A minibinder against a tryparedoxin-like protein from Bolinopsis microptera

The surface this binder covers on the tryparedoxin-like protein of Bolinopsis microptera runs from a tryptophan-cysteine-glycine-glycine segment, across a loop bearing a tyrosine, to a stretch rich in aspartate and glutamate. The 81-residue minibinder lays its second helix along this surface, with its third helix alongside.

Target sequence: MMKTLTFLALLCVAVARRGASIKDLLDTTYTDGAGKNVTLADLSGKYIGLYFSASWCGGCQEYTPKLVKLYNRLYEDKNWEVIWVTHDHNEPDADKYFKEMPWIRLPWDQIDTIGAKMYKLTERNYIPALTMISPDFKVLNPEASGDTEDFPDSFPWSYPAELLLD

Starting binder: IEKELREFKELYKKFKNAKNKLEADIYFRKHRLKAYFIFSILDEFLYKNPNSKEVKKAKETIEEVKKAKEKVKNEFLEIMA

This is the structural model for those sequences.
């Protein structure tokens, strides 16, 4: 009785904090390069990469072309979408930088709210950052940008199970 | 900046002293993450201070950290082979 109640309470807290938080944060409308709206339902069954970067960031300028090449090779066969979340300081800079990207973006008016919460899910404090999320809204790798560079053929770049339990 | 570079070097020592492949993997990734954090700090500095006399040193530090990161990646691949 007491053991069962304690176990259920721990499970409920863990599930509620991860699953509901991630899916709820992603449940918004995105924009493609043509300005067309894309909903979370339109992404059903896809792996999702949350890509955090900015045009002022030298590392991002080097990484983005690599991610574009990788995305163009894999997006259809692996059922993968990338959502760009800008860390540019103003909307004109973000809009200009997005023209270099083939994926979808979080709209500018959501960056300081939803975008900031999405970035905290990465548990990281740098850019460029890529968070890989499974079709059932589990974080596969909170920081995959290194893995896409170092192990480009290992889609979806899942973190080793031992590191996820740390 | 100096704190982050000290921690970066310390993570390399822990990687070198790893007891097994799992520990090597952990410190390889922590070392790589620290490198990315150092890059972010220096990129932001360069953006905010394009005319500082420290610009050359910042760019040199980025290149030094890039080389160290690549060295550890290659050592890690040898361990995992």
């Amino acid at each position: 009785m007491m053991k069962t109640l304690t176990f259920l309470a721990l499970l409920c807290v863990a599930v509620a904090r991860r699953g509901a938080s991630i899916k709820d944060l992603l449940d918004t409308t995105y924009t493609d390069g043509a300005g067309k709206n894309v909903t979370l339902a339109d992404l059903s069954g896809k792996y999702i990469g949350l890509y955090f970067s900015a045009s002022w960031c030298g590392g991002c300028q080097e990484y983005t072309p690599k991610l574009v090449k990788l995305y163009n090779r894999l997006y259809e066969d692996k059922n993968w979408e990338v959502i760009w979340v800008t860390h540019d300081h103003n909307e004109p800079d973000a809009d200009k930088y997005f023209k270099e990207m083939p994926w979808i973006r979080l709209p500018w008016d959501q960056i300081d709210t939803i975008g900031a919460k999405m970035y905290k899910l990465t548990e990281r404090n740098y850019i460029p950052a890529l968070t890989m999320i499974s079709p059932d809204f589990k974080v596969l790798n909170p920081e995959a940008s290194g893995d896409t560079e170092d192990f480009p053929d290992s889609f979806p770049w899942s973190y080793p199970a031992e590191l996820l339990l740390d | 900046i100096e704190k982050e570079l000290r921690e970066f070097k310390e993570l390399y020592k822990k990687f070198k002293n790893a007891k097994n492949k799992l520990e090597a993997d952990i410190y390889f990734r922590k070392h790589r993450l620290k490198a990315y954090f150092i890059f972010s700090i220096l990129d932001e500095f360069l953006y905010k201070n394009p005319n500082s006399k420290e610009v050359k040193k910042a760019k040199e530090t980025i290149e030094e950290v890039k080389k160290a990161k690549e060295k550890v990646k290659n050592e890690f691949l040898e361990i995992m082979a």

All structures and outcomes here come from comparing computed models, and none is measured. Each variant mutates the incumbent, meaning the best binder so far.

The first variant combines I26V and D43Q and gives a large predicted loss. Valine still touches target L163. Binder D43 rests against target C57 and G58 and hydrogen-bonds to the backbone of G58 and G59, whereas glutamine only touches G58. A carboxylate suits the exposed backbone amides at the start of a helix, so D43Q is the likelier cause, though the two mutations are not separated.

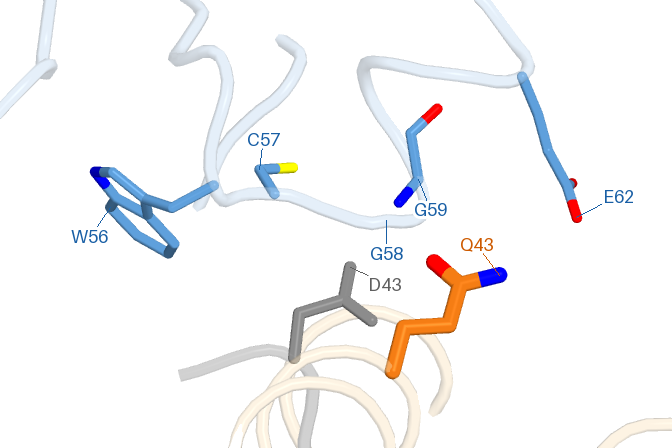
D43Q near target C57, G58 and G59, with the old side chain gray, the new one orange and target residues blue. These views use one predicted model apiece and draw its polar contacts as dashes; the discussion ignores those that don't recur across predictions.

F37Y with F39R produces a large predicted gain. Tyrosine lies against target N125 just as phenylalanine does. Position 39, previously without a steady partner, now forms a salt bridge with target E62, which plausibly explains the improvement. Both mutations pass into the new incumbent.

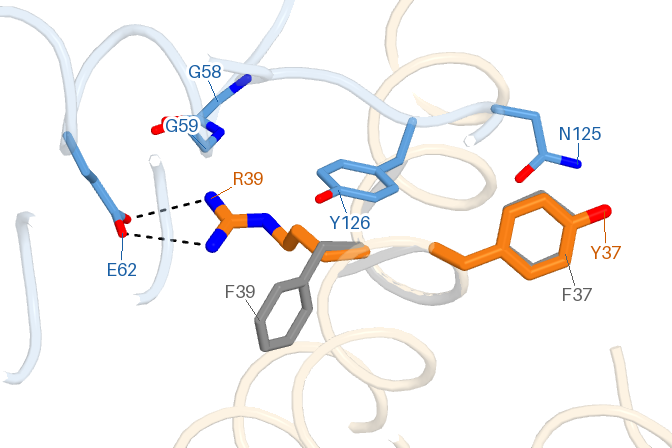
F37Y and F39R with target E62, N125 and Y126.

With F28M and D43S, the modelled interaction gets much weaker. Methionine keeps the contact with target F151, but serine only grazes target residues W56 to G59 and loses the backbone hydrogen bonds. Suspicion again falls on removing the aspartate, although losing the aromatic ring at 28 may contribute.

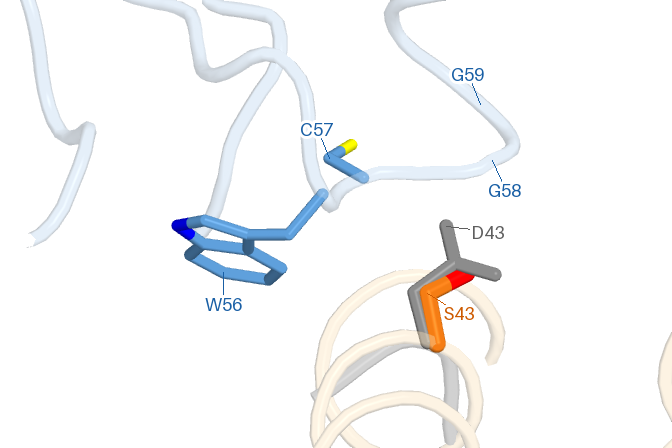
D43S beside target W56, C57, G58 and G59.

R32D is expected to reduce affinity sharply. The arginine, on the second helix, forms salt bridges with target D147 and D150 and a hydrogen bond to the G146 backbone. Aspartate gives these up and puts a negative charge near D150, probably turning attraction into repulsion.

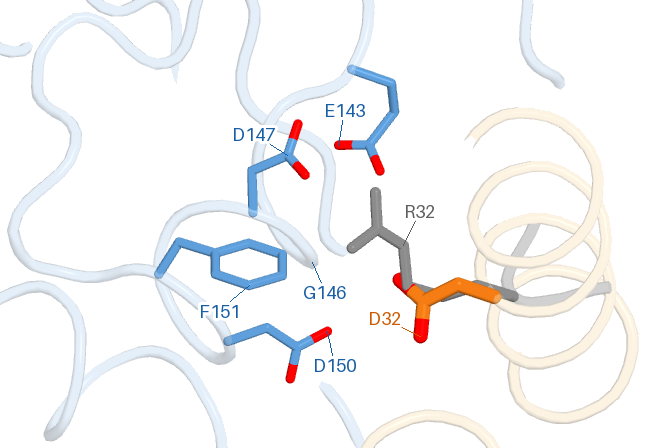
R32D with target G146, D147 and D150.

D43P underperforms in silico by a wide margin. Proline makes no lasting contact with the target, and nearby binder S40 and E44 lose their respective links to target I127 and W56. This single mutation shows that the position matters, though proline may also distort the helix.

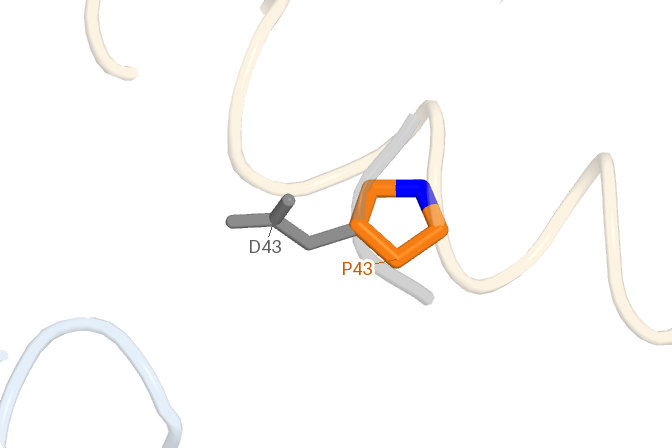
D43P, with the old binder laid onto the new pose and no target residue near enough to draw.

Y47K brings a predicted loss. Tyrosine sits against target W56 and H89 at one end of the interface, while lysine reaches only W56. A broad ring seems better able to cover both aromatic partners than a slender chain.

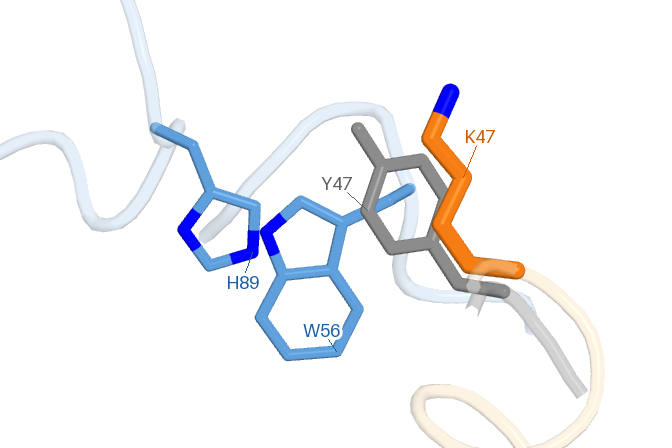
Y47K beside target W56 and H89.

Y36L leaves predicted affinity essentially unchanged, so the incumbent stays. Leucine still touches target Y126 but gives up the contact with G146 and the hydrogen bond to E149. Those may be dispensable, or a new contact between binder L77 and target F151 may compensate.

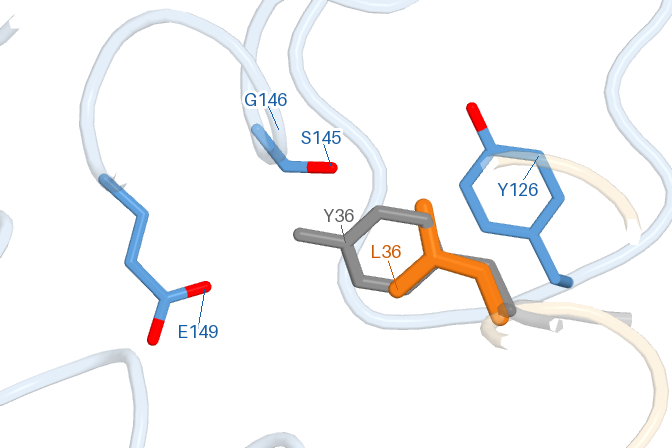
Y36L with target Y126, G146 and E149.

Pairing L33W with K66H weakens the modelled interaction. Tryptophan stays on target Y126 and trades E143 for R124. On the third helix, histidine loses the salt bridge that lysine makes with target E62. Either the added bulk or the missing charge could be responsible.

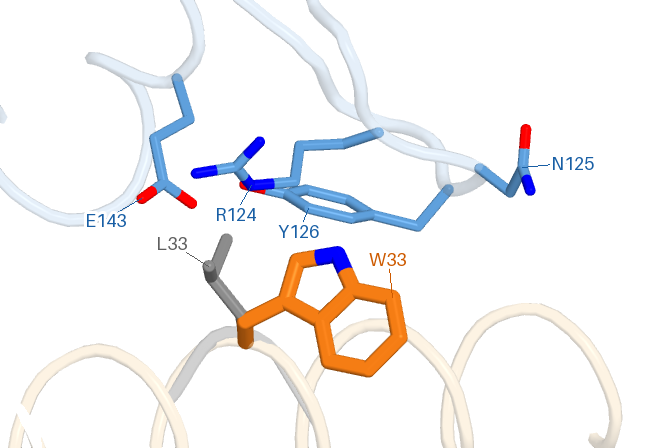
L33W among target R124, Y126 and E143.

F28L and K66R together cause a large predicted loss. Leucine still meets target F151, but arginine, despite its charge, does not keep the bridge to target E62. Binder K73 also loses its bridge to target D150. Even conservative substitutions can disturb an interface, though neither can be singled out here.

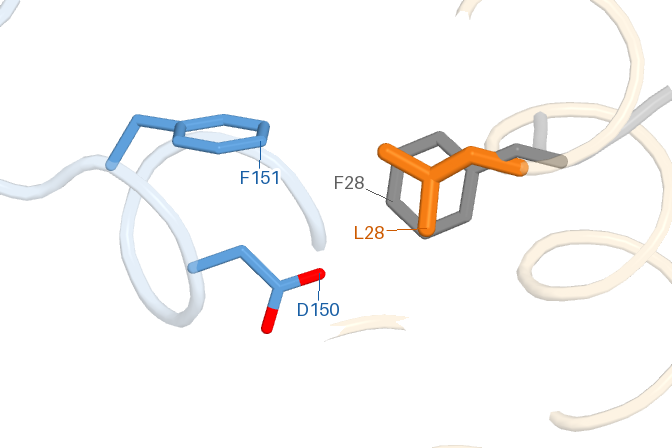
F28L near target D150 and F151.

The variant carrying S40E and K66M is expected to reduce affinity greatly. Serine hydrogen-bonds to the backbone of target I127, and glutamate bonds to that of Y126 as well, while methionine drops the bridge to target E62. That lost bridge, or the cost of burying a carboxylate against the loop, may outweigh the added bonding.

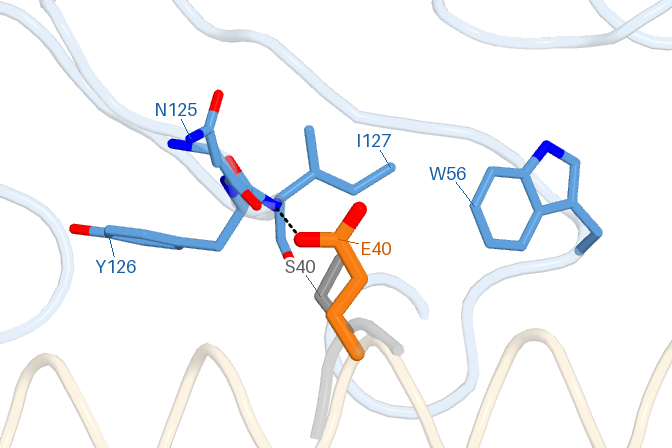
S40E against target N125, Y126 and I127.

Y37H with K73F underperforms in silico. Position 37 shifts from target N125 to Y126. Phenylalanine at 73, on the third helix, touches target D150 and F151 but cannot form lysine's salt bridge with D150. The new contacts apparently do not make up for the old ones.

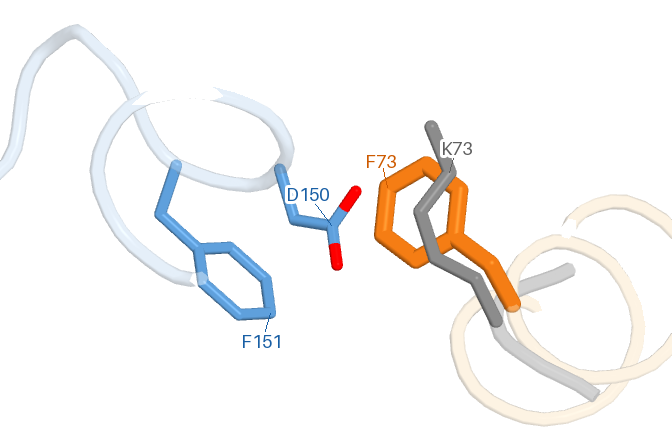
K73F beside target D150 and F151.

R39V makes the modelled interaction weaker. Valine has no steady target partner, and the salt bridge with target E62 disappears while the other contacts hold. This supports the inference that the arginine supplies at least part of the earlier gain from F37Y and F39R.

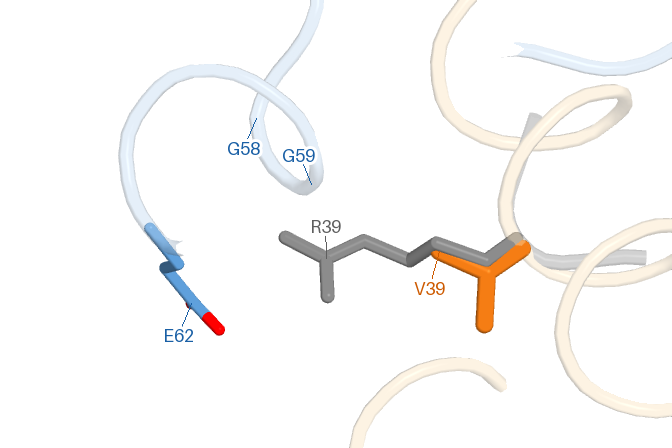
R39V with target G58, G59 and E62.

L33E is expected to enhance affinity. Like leucine, glutamate lies against target Y126 and E143, but it adds a salt bridge to R124 and a hydrogen bond to Y126. These seem to outweigh the nearby like charge of E143, perhaps helped by binder R29 and R32 pairing with that residue. This variant becomes the incumbent.

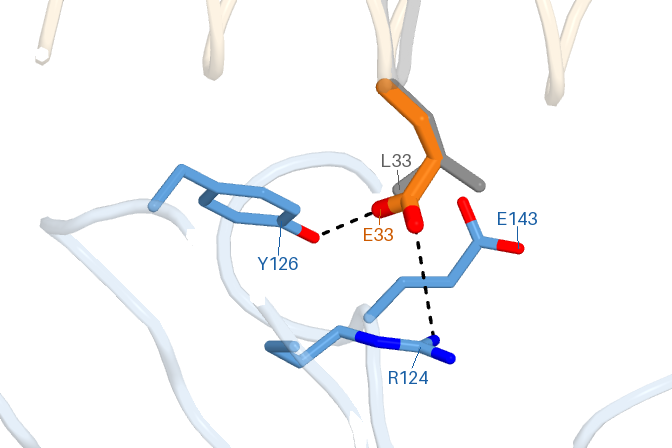
L33E among target R124, Y126 and E143.

R32K plus S40W yields a predicted loss. Lysine keeps the bridges to target D147 and D150, but loses the one to E143 and the hydrogen bond to the G146 backbone. Tryptophan spreads over target N125, Y126 and I127 without serine's backbone bond. Each mutation removes a directional interaction, so either may be costly.

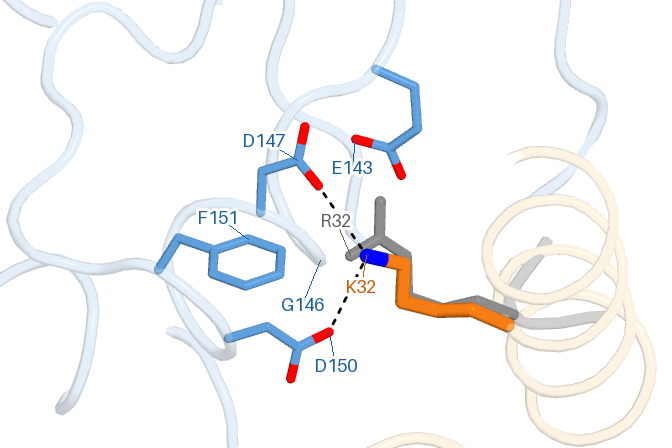
R32K with target E143, G146, D147 and D150.

When R32K is combined with Y47V instead, the modelled interaction also gets weaker. Lysine loses the same contacts, and valine touches target W56 but misses H89. In both R32K variants, binder E33 loses its hydrogen bond to target Y126. The pattern hints that arginine offers more than charge, although R32K is not tested alone.

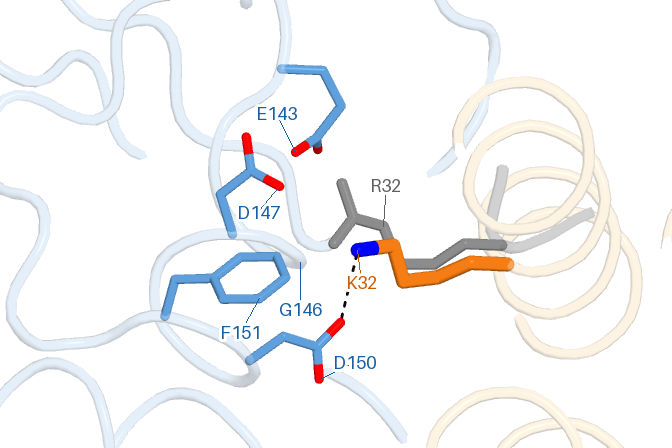
R32K in this variant, near target E143, D147 and D150.

K14E makes no appreciable difference in silico and is not kept. The position lies on the first helix, and neither side chain steadily touches the target, which probably explains why a charge reversal is tolerated.

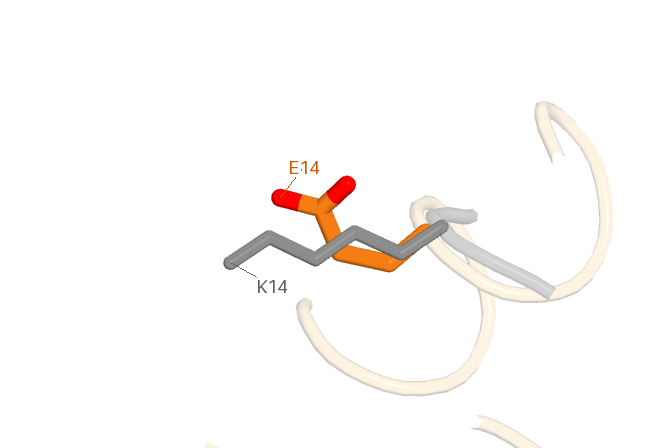
K14E, with no target residue close enough to draw.

L22M with K73D is expected to reduce affinity. Leucine rests on target E162, whereas methionine only brushes E162 and L163. Aspartate at 73 places a negative charge beside target D150. Repulsion is a plausible cause, as with R32D, but the looser contact at 22 may share the blame.

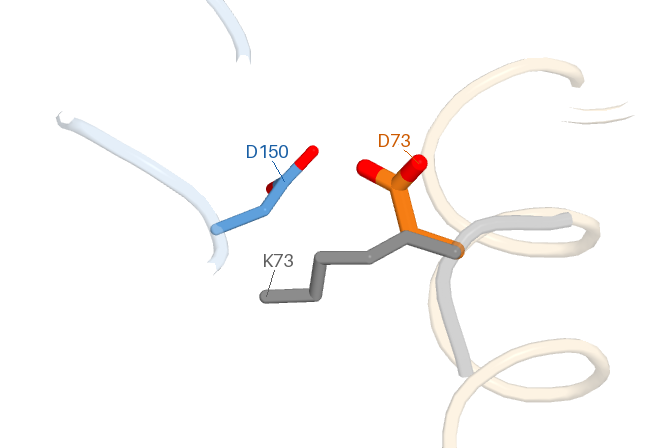
K73D beside target D150.

The best design overall carries L33E, F37Y and F39R. It greatly outperforms the starting binder in silico, and its interface is predicted with confidence.

Final binder: IEKELREFKELYKKFKNAKNKLEADIYFRKHREKAYYIRSILDEFLYKNPNSKEVKKAKETIEEVKKAKEKVKNEFLEIMA

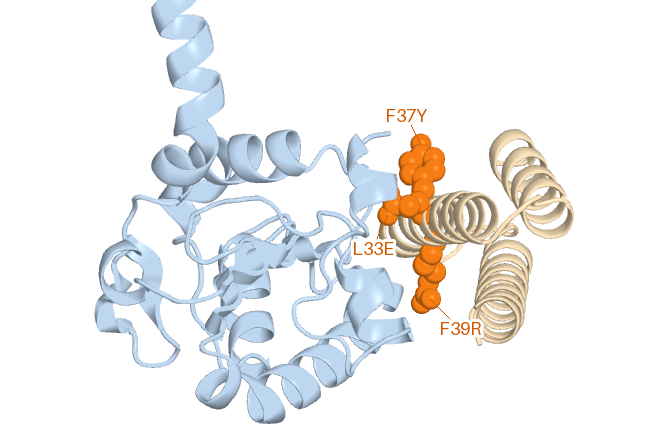
The final complex, with the target pale blue, the binder pale orange and side chains that differ from the start as orange spheres.

The predictions favor a binder whose second helix matches the target's charges locally: arginine at 32 for target E143, D147 and D150, arginine at 39 for target E62, and glutamate at 33 for target R124 and Y126. They also favor aspartate at 43 against the backbone of target G58 and G59, and tyrosine at 47 across target W56 and H89. Binder F28, S40, K66 and K73 look worth keeping, as does Y37, though the evidence comes only from paired mutations. Position 36 accepts leucine as well as tyrosine, and position 14 accepts either charge.

The models disfavor acidic side chains next to target D150, proline at 43, and replacements that give up the backbone hydrogen bonds at 43, the salt bridges to target E62 or the reach to target H89.